# Redesigning a Nanobody Against a Bacterial DUF503 Domain-Containing Protein

The target is a DUF503 domain-containing protein from Bacteria; the sequence used may be only one domain of it. The label DUF marks a domain of unknown function.

Target sequence: MKLGTLRIVLQIPQSRSLKTKRQVVKSLKDKLKNRFNISVAEVDDNDLWQRATLGVAIVANEQVFIDQVLESVENYIASNPEVIIVDCEKAFY

The site considered here combines a helix, a strand and nearby loops. The helix supplies E71, E74, N75, A78 and S79. The strand residues I84, I85, V86, D87, C88, E89 and K90 lie alongside, with L6 from another stretch of strand. P13, Q14, N80 and P81 are in loops. The surface is therefore mixed: nonpolar patches sit close to several acidic side chains, with one lysine, K90, at the edge.

The binder is a nanobody, a single antibody domain whose three variable loops, CDR1, CDR2 and CDR3, usually do most of the recognition. Its residues are numbered sequentially along the chain shown, not by an antibody scheme.

Starting binder sequence: QVQLVESGGGLVQPGGSLRLSCAASGFTIIDNYMYWVRQAPGKGPEWLSHMYGKAGIIKYTDSVKGRFTISRDNAKNTLYLQMNSLKPDDTAVYYCVALLRGIRGRLYWGQGTQVTVSS

The predicted pose of the binder on its target:
């Protein structure tokens, strides 16, 4: 049994309120959950208007598969027009 | 050692064009997140554009979309920003920035190049 995690810090430069930031983050989380078999949550910076930190986790038998899924998640987030990745940390357990 | 050296800034009239270059050393730009960021006097940094990964995923902020084009030459390990239809509001110091994958919190900034758009 292998565990993989991805910690991503996002800037949301067009956000001018906490409400707008939360709408962007919720939309992104929902899209991630629909496309990938992963756990995802906002894990830091919850009170910031233009910054969010997402945590992603996946359990599987093979680290190579976990790495492929996390790479796909990272690419999907990087393609979102409303966010900019400014930090990204991947780990395996 | 990681180094980013910007060039191509200068004075240009409104409606003009400039091409910025960022020569990178100490890492391979294709494997990492590359950004253009600008900072106007008295304002916070504005993240304009990025390019990420082997697939070359590209984003722009709305203020430059359609006018600016990010590109790279992987053989020269160099990032570019083509800036067209320049406006006085584009006046700023422009920075090349890298986020190295696999190393948390490692943003590397160039020294910046000044772009001035004025009559």
């Amino acid at each position: 049994m292998k565990l993989g995690t991805l910690r991503i810090v996002l800037q949301i430069p067009q956000s001018r309120s906490l409400k707008t930031k939360r709408q962007v983050v919720k939309s992104l989380k929902d899209k991630l959950k629909n496309r990938f078999n992963i756990s995802v949550a906002e894990v830091d910076d919850n009170d910031l208007w233009q910054r969010a930190t997402l945590g992603v986790a996946i359990v599987a038998n093979e680290q190579v598969f976990i790495d492929q899924v996390l790479e796909s998640v990272e690419n999907y987030i990087a393609s979102n027009p409303e966010v900019i990745i400014v930090d990204c940390e991947k780990a395996f357990y | 050692q990681v180094q980013l050296v910007e060039s191509g800034g200068g004075l240009v009239q409104p409606g003009g064009s400039l091409r910025l270059s960022c020569a990178a050393s100490g890492f391979t730009i294709i494997d990492n997140y590359m950004y253009w960021v600008r900072q106007a006097p008295g304002k916070g940094p504005e993240w304009l554009s990025h390019m990420y990964g082997k697939a070359g995923i590209i984003k722009y902020t709305d203020s430059v979309k359609g006018r600016f084009t990010i590109s790279r030459d992987n053989a020269k390990n160099t990032l570019y920003l083509q800036m067209n239809s320049l406006k006085p509001d584009d006046t700023a110091v422009y920075y090349c920035v890298a986020l190295l994958r696999g190393i948390r919190g490692r943003l590397y900034w160039g020294q910046g190049t000044q772009v001035t758009v004025s009559s």

Structures and effects alike are computed, not measured: each reported effect rests on how a prediction model rates the modelled interface. The starting design has no reliably predicted position on the target, so its contacts cannot be described. Each variant is compared with the template, meaning the best design so far.

1. The first variant carries K59M in CDR2 and L99Y in CDR3. In the template, neither K59 nor L99 has a dependable modelled contact. Binding strength for the variant is predicted to be about level with the template's, so the template stays as it is. In the variant's model, M59 packs against target P81, while Y99 hydrogen bonds to E74 and packs on E74 and I85. These contacts suit the side chains, but they bring no predicted gain, and the contacts alone do not say why.

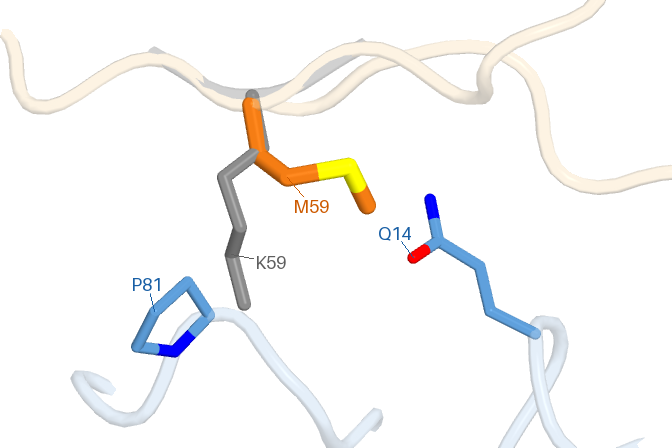
Close-up of K59M, with the old side chain gray, the new one orange and target residues Q14 and P81 blue; the old binder is laid onto the new pose. Here and below, any dashes link polar atoms that lie close in one sampled model; the text goes by what most predictions agree on, which may be fewer bonds.

2. The next variant combines R101L and G102N, neighboring changes in CDR3. The template still offers no trustworthy contacts for R101 or G102. Against the target, this variant is predicted to perform worse than the template, which is kept. The variant has no reliable pose either, so no contact explains the result. One possible reason is that leucine gives up arginine's positive charge, which could matter near a site rich in glutamate.

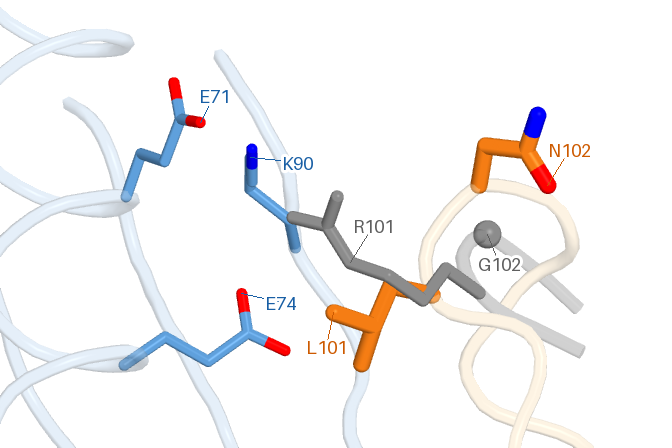
Close-up of R101L and G102N, with target residues E71, E74 and K90.

3. Here G102Y is made alone. G102, in CDR3, has no side chain to offer and no dependable contact in the template. Toward the target, the variant is predicted to be the stronger binder, and it becomes the new template. Y102 hydrogen bonds to E74 and packs on E74, C88, E89 and K90, while its backbone pairs with the backbone of C88. The likely reason is that tyrosine supplies both an aromatic surface and a polar hydroxyl where glycine has neither.

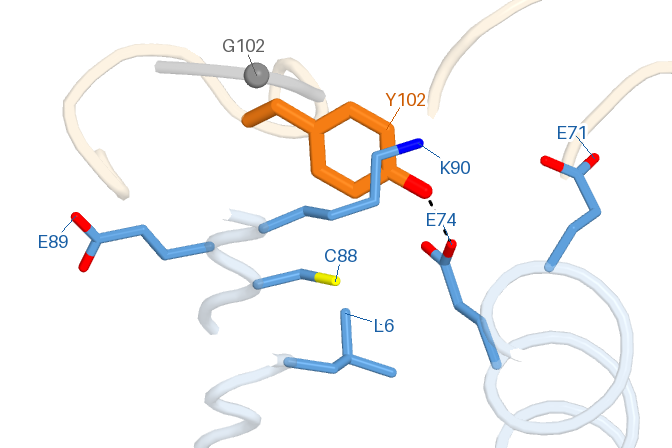
Close-up of G102Y, with target residues L6, E71, E74, C88, E89 and K90.

4. This variant joins I57D in CDR2 with Y102H in CDR3. In the template, I57 packs on target N75 and A78, and Y102 makes the contacts with E74, C88, E89 and K90 just described. With these changes, binding to the target would probably be compromised, and the template is retained. The model no longer places either new residue dependably. A plausible reason is that aspartate replaces a nonpolar side chain with a negative charge near acidic residues, though the share owed to Y102H cannot be separated.

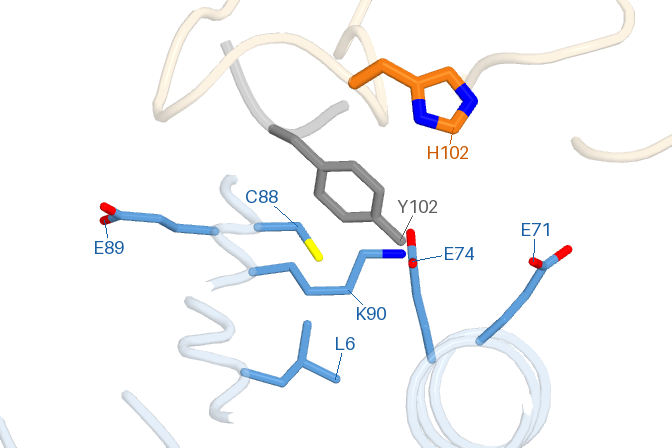
Close-up of Y102H, with target residues L6, E71, E74, C88, E89 and K90.

5. Y102F and L107H, both in CDR3, are tried together. Y102 has its hydrogen bond to E74, its packing and its backbone pairing with C88; L107 makes only slight contact with V86. The sequence containing both changes is predicted to bind the target more loosely, so the template does not change. Neither F102 nor H107 has a reliable modelled contact. Phenylalanine keeps the ring but lacks the hydroxyl, which may contribute to the loss, while histidine is a more polar neighbor for V86 than leucine.

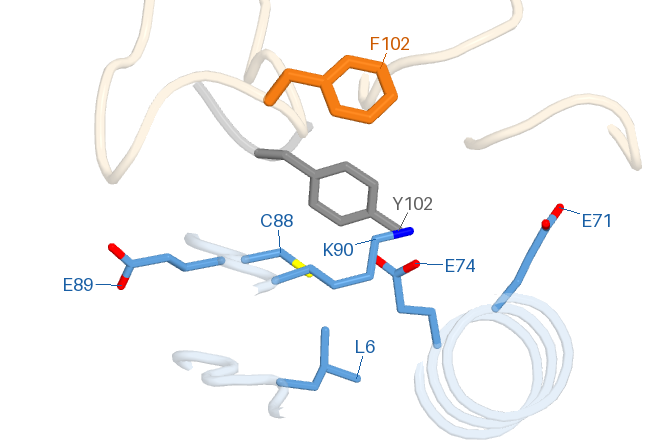
Close-up of Y102F, with target residues L6, E71, E74, C88, E89 and K90.

6. Y35V in CDR1 accompanies another Y102H in CDR3. Y35 packs on target I84, and its side chain hydrogen bonds to the backbone of I85; Y102 holds its contacts around E74 and C88. The predicted effect on binding is strongly detrimental, and the template carries on. Neither replacement has a dependable pose. Valine is nonpolar but has no hydroxyl, so it cannot repeat the hydrogen bond of Y35, a likely part of the loss.

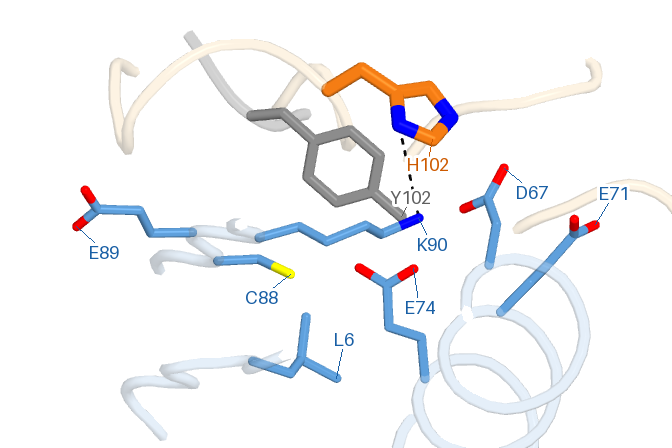
Close-up of Y102H, with target residues L6, D67, E71, E74, C88, E89 and K90.

7. The variant with G105A and L107S alters two CDR3 positions that lie at the margin of the modelled contact. G105 makes slight contact with target D87, and L107 with V86. Binding strength for this variant is predicted to be far lower than for the template, which is kept. Neither new residue is placed reliably. Serine is smaller and more polar than leucine, a poorer match for V86, but such slight contacts do not account for so large a drop.

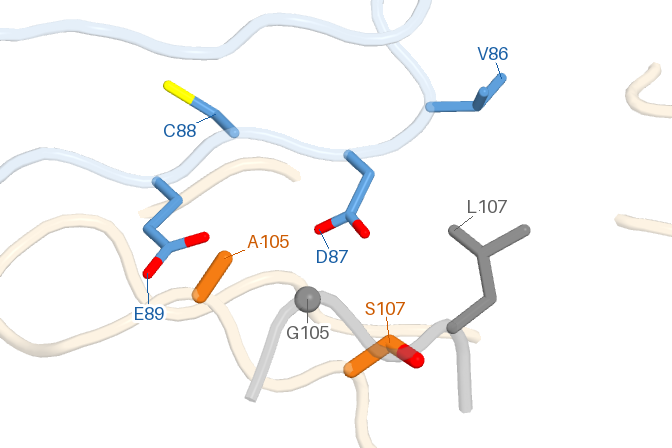
Close-up of G105A and L107S, with target residues V86, D87, C88 and E89.

8. K59M in CDR2 returns, now with R106P in CDR3. In the current template, the K59 side chain hydrogen bonds to the backbone of A78, N80 and V83; R106 has no steady target contact. Against the target, the variant is predicted to perform better than the template and replaces it. M59 packs on S79 and P81, and P106 still touches nothing steadily. Elsewhere, Y52 gains packing on E74 and A78, and L107 on V86, while W47 loses V86. Methionine's nonpolar side chain may suit P81, but the gain belongs to the pair.

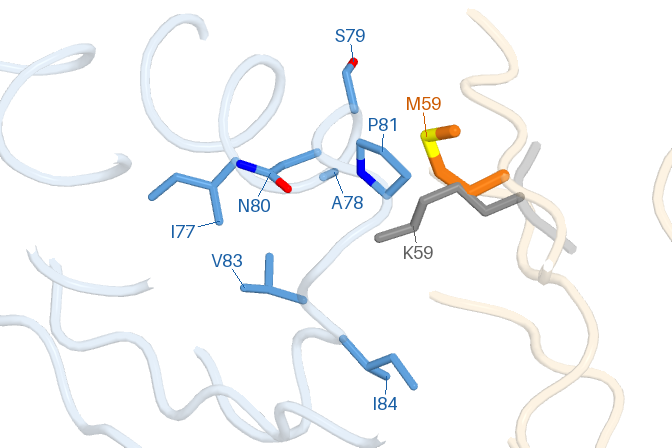
Close-up of K59M, with target residues I77, A78, S79, N80, P81, V83 and I84.

9. Two aromatic positions change in the variant with Y52K in CDR2 and Y102R in CDR3. Y52 hydrogen bonds to E74 and N75 and packs on both as well as A78. Y102 hydrogen bonds to E74, packs on E74, C88 and K90, and pairs through its backbone with C88. Toward the target, the variant is predicted to be a much weaker binder, and the template stands. Neither new side chain has a dependable pose. Positive charge might seem attractive beside glutamate, but it apparently does not replace two aromatic rings.

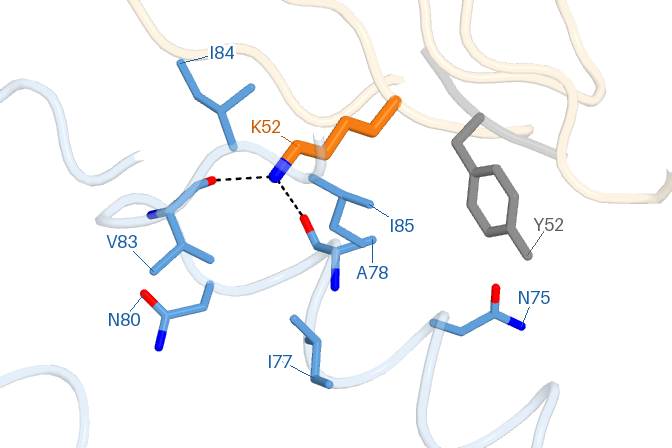
Close-up of Y52K, with target residues N75, I77, A78, N80, V83, I84 and I85.

10. I29F in CDR1 is paired with I103T in CDR3. I29 has no steady target contact, and I103 only grazes D87 and C88. With these changes, binding to the target would probably be improved, and the variant becomes the template. F29 still has no steady contact, and T103 only grazes C88. Elsewhere, Y33 gains packing on A78, K54 a salt bridge with E71, and A55 packing on N75; Y33 and Y52 lose contacts with E74. This exchange does not clearly explain the gain.

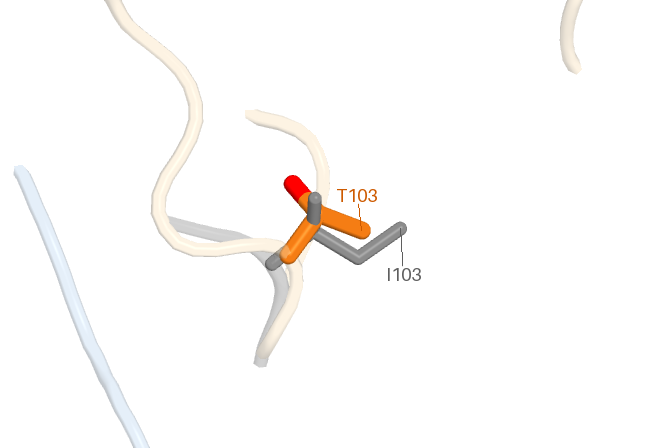
Close-up of I103T, with no target residue close enough to be drawn.

11. K54R, in CDR2, is made alone. In the template, K54 forms a salt bridge with target E71. The sequence containing arginine is predicted to bind the target more loosely, so the template is unchanged. R54 makes no steady contact. Y33 and Y52 regain contacts with E74, but packing by Y33 on A78 and by A55 on N75 disappears. The lost salt bridge may contribute. Since arginine is also positively charged, charge alone does not explain the difference.

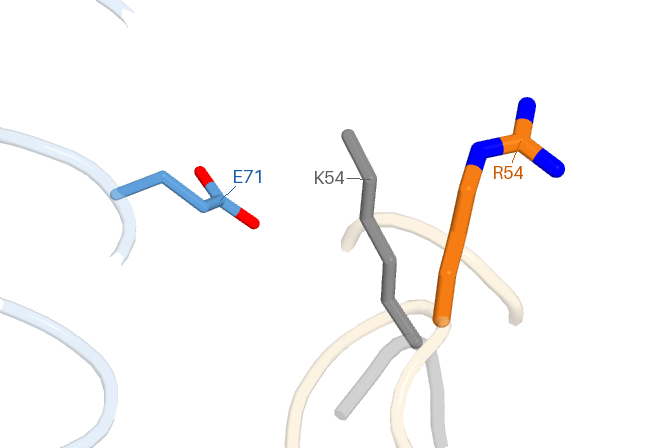
Close-up of K54R, with target residue E71.

12. R101K and Y102D change adjacent CDR3 positions. R101 forms a salt bridge with E74; Y102 hydrogen bonds to E74, packs on E74, C88, E89 and K90, and pairs through its backbone with C88. The predicted effect on binding is strongly detrimental, and the template remains. K101 keeps a salt bridge with E74 but comes close to the like-charged K90, while D102 has no steady contact. The likeliest reason is that aspartate gives up tyrosine's ring and adds negative charge near E74 and E89.

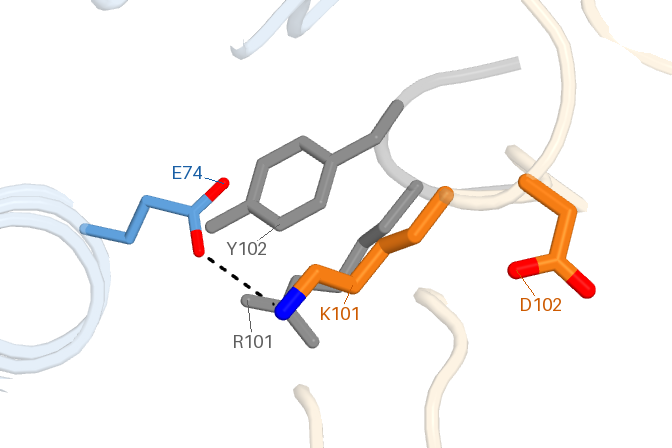
Close-up of R101K and Y102D, with target residue E74; the old binder is laid onto the new pose.

13. This variant carries Y33A in CDR1 and L107M in CDR3. Y33 hydrogen bonds to E74 and packs on A78 and I85; L107 packs on V86. Binding strength is predicted to be higher than for the template, and the variant takes its place. A33 has no steady contact, while M107 still packs on V86. Y52 gains a hydrogen bond to E74 and packing on E74 and A78, although K54 loses its salt bridge with E71 and A55 its packing on N75. Y52 may thus make up for the missing Y33 contacts, but the two changes are not separated.

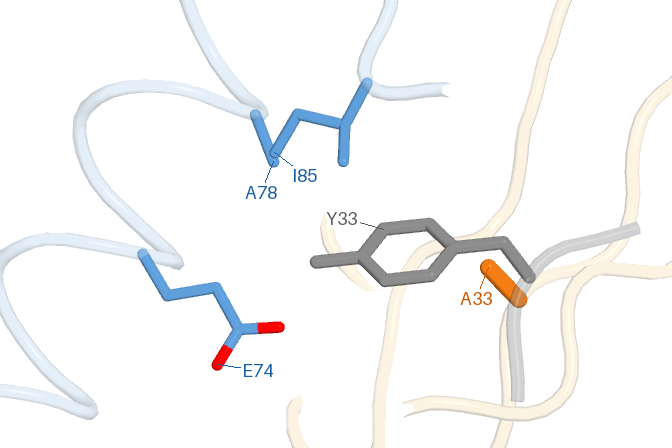
Close-up of Y33A, with target residues E74, A78 and I85.

14. Both changes here are in CDR2: Y52F and M59K. Y52 hydrogen bonds to E74 and packs on E74, A78 and I85; M59 packs on S79, N80 and P81. Against the target, this variant is predicted to perform worse than the template, which is kept. F52 retains the packing but not the hydrogen bond, as expected without a hydroxyl. K59 trades packing for side-chain hydrogen bonds to the backbone of A78, N80 and V83, and H50 gains packing on A78. Either change could carry the cost.

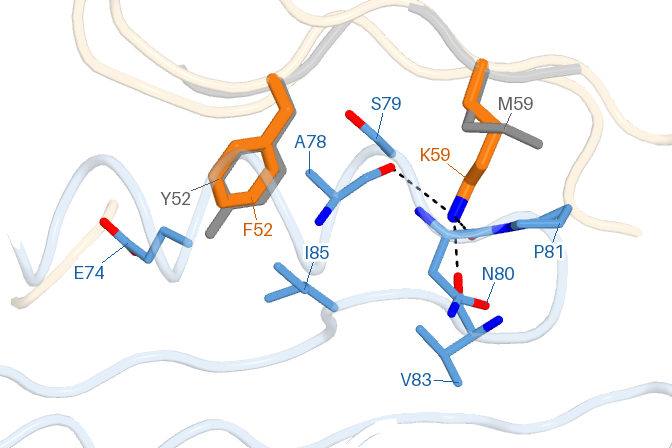
Close-up of Y52F and M59K, with target residues E74, A78, S79, N80, P81, V83 and I85.

15. M59K is now joined by M107N in CDR3. M59 packs on S79, N80 and P81, and M107 packs on V86. Toward the target, the variant is predicted to be a much weaker binder, and the template stays. K59 hydrogen bonds to the backbone of N80 and V83 and still packs on P81; N107 makes only slight contact with V86. Polar asparagine is probably a poor partner for nonpolar V86, though the loss cannot be assigned to it alone.

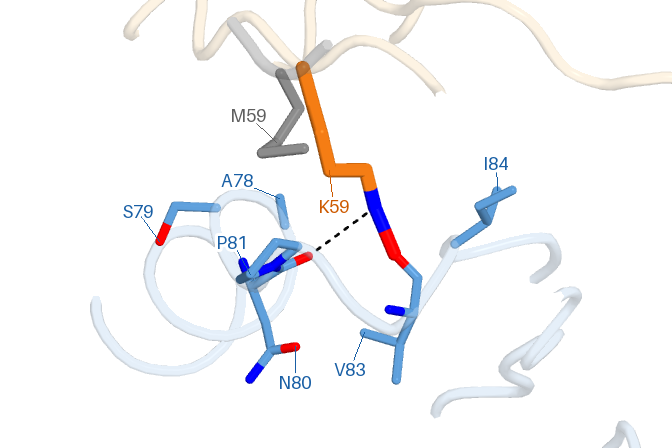
Close-up of M59K, with target residues A78, S79, N80, P81, V83 and I84.

16. Y52K reappears, this time with Y102N. Y52 hydrogen bonds to E74 and packs on E74, A78 and I85. Y102 contacts E74, C88, E89 and K90 and pairs through its backbone with C88. With both changes, binding to the target would probably be severely compromised, and the template is retained. Neither K52 nor N102 has a reliable pose. As neither lysine nor asparagine is aromatic, the loss of both rings is the simplest likely reason.

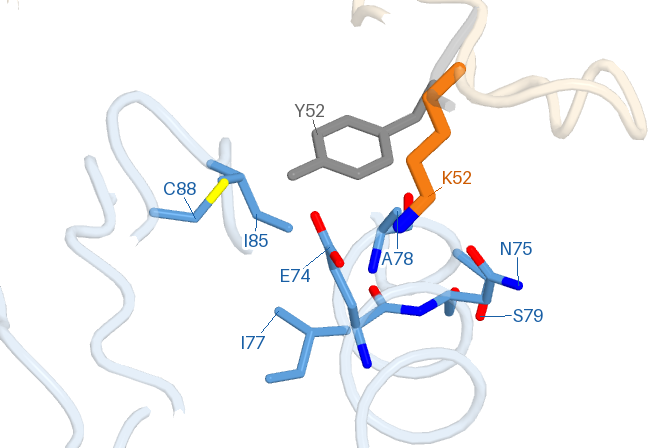
Close-up of Y52K, with target residues E74, N75, I77, A78, S79, I85 and C88; the variant is laid onto the earlier design's pose.

17. L99I and R101F both fall in CDR3. L99 packs on target I85, V86 and D87; R101 forms salt bridges with E71 and E74 and packs on C88. The sequence containing both changes is predicted to bind the target far more loosely, and the template is unchanged. I99 packs only on V86 and F101 on D87, while Y102 loses its contacts with E74 and its backbone pairing with C88. A likely reason is that phenylalanine cannot supply the positive charge that answers E71 and E74.

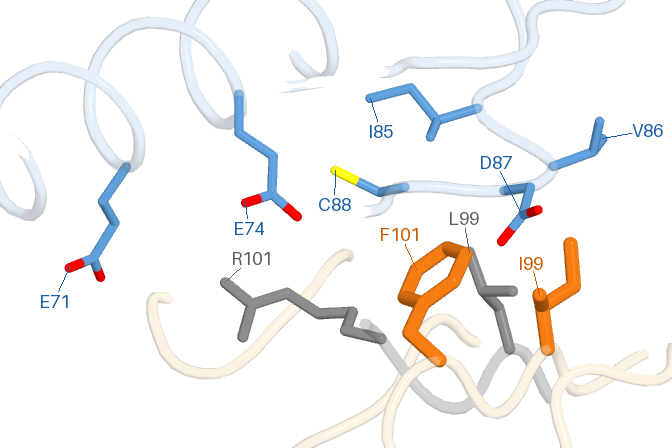
Close-up of L99I and R101F, with target residues E71, E74, I85, V86, D87 and C88.

The best design overall is the variant with Y33A and L107M, which also carries G102Y, K59M, R106P, I29F and I103T from earlier steps. It is predicted to bind far better than the starting design, and its modelled interface is confident. Whether it binds in reality is unknown.

Final binder sequence: QVQLVESGGGLVQPGGSLRLSCAASGFTFIDNAMYWVRQAPGKGPEWLSHMYGKAGIIMYTDSVKGRFTISRDNAKNTLYLQMNSLKPDDTAVYYCVALLRYTRGPMYWGQGTQVTVSS

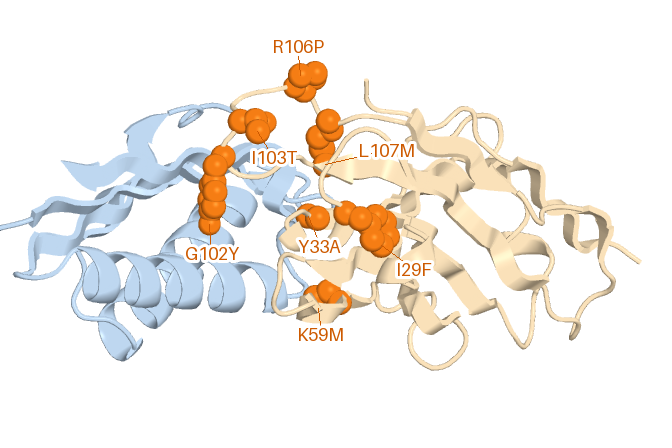
The whole final complex, with the target pale blue, the binder pale orange and the side chains that differ from the start shown as orange spheres.

What this target wants, as far as the predictions show, is a binder that combines aromatic, nonpolar and positively charged side chains, each in its own place. The clearest case is binder position 102. Tyrosine there improves on glycine when changed alone, and it reaches E74, C88, E89 and K90. Histidine, phenylalanine, arginine, aspartate and asparagine all appear in weaker variants, though always alongside another change.

Position 52 also favors tyrosine, which packs on A78 and I85 and hydrogen bonds to E74. Phenylalanine keeps the packing but loses the hydrogen bond, and lysine occurs only in much weaker variants. At position 35, tyrosine serves I84 and the backbone of I85; valine is tested only together with Y102H.

Positive charge is favored at position 101, where arginine meets E71 and E74. R104 likewise forms a salt bridge with E89 in the final model. The case for charge at position 54 is less settled: K54R is unfavorable by itself, yet the final design lacks the K54 salt bridge.

Nonpolar side chains suit the remaining contacts: I57 against N75, A78 and S79, M59 against S79, N80 and P81, L99 against I85, V86 and D87, and M107 against V86. Methionine at 59 and 107 arrives in favorable pairs, so its separate value is uncertain; K59M with L99Y brings no gain. W47 and H50 add contacts with I84 and the backbone of A78, but neither is varied.

The predictions advise against negative charge at positions 57 and 102, close to the target's own acids, and against polar replacements at 107. They also caution against exchanging the tyrosines at 52 and 102 for charged residues merely because glutamate is nearby. Position 33, by contrast, tolerates alanine when L107M accompanies it, so a large side chain there does not seem essential.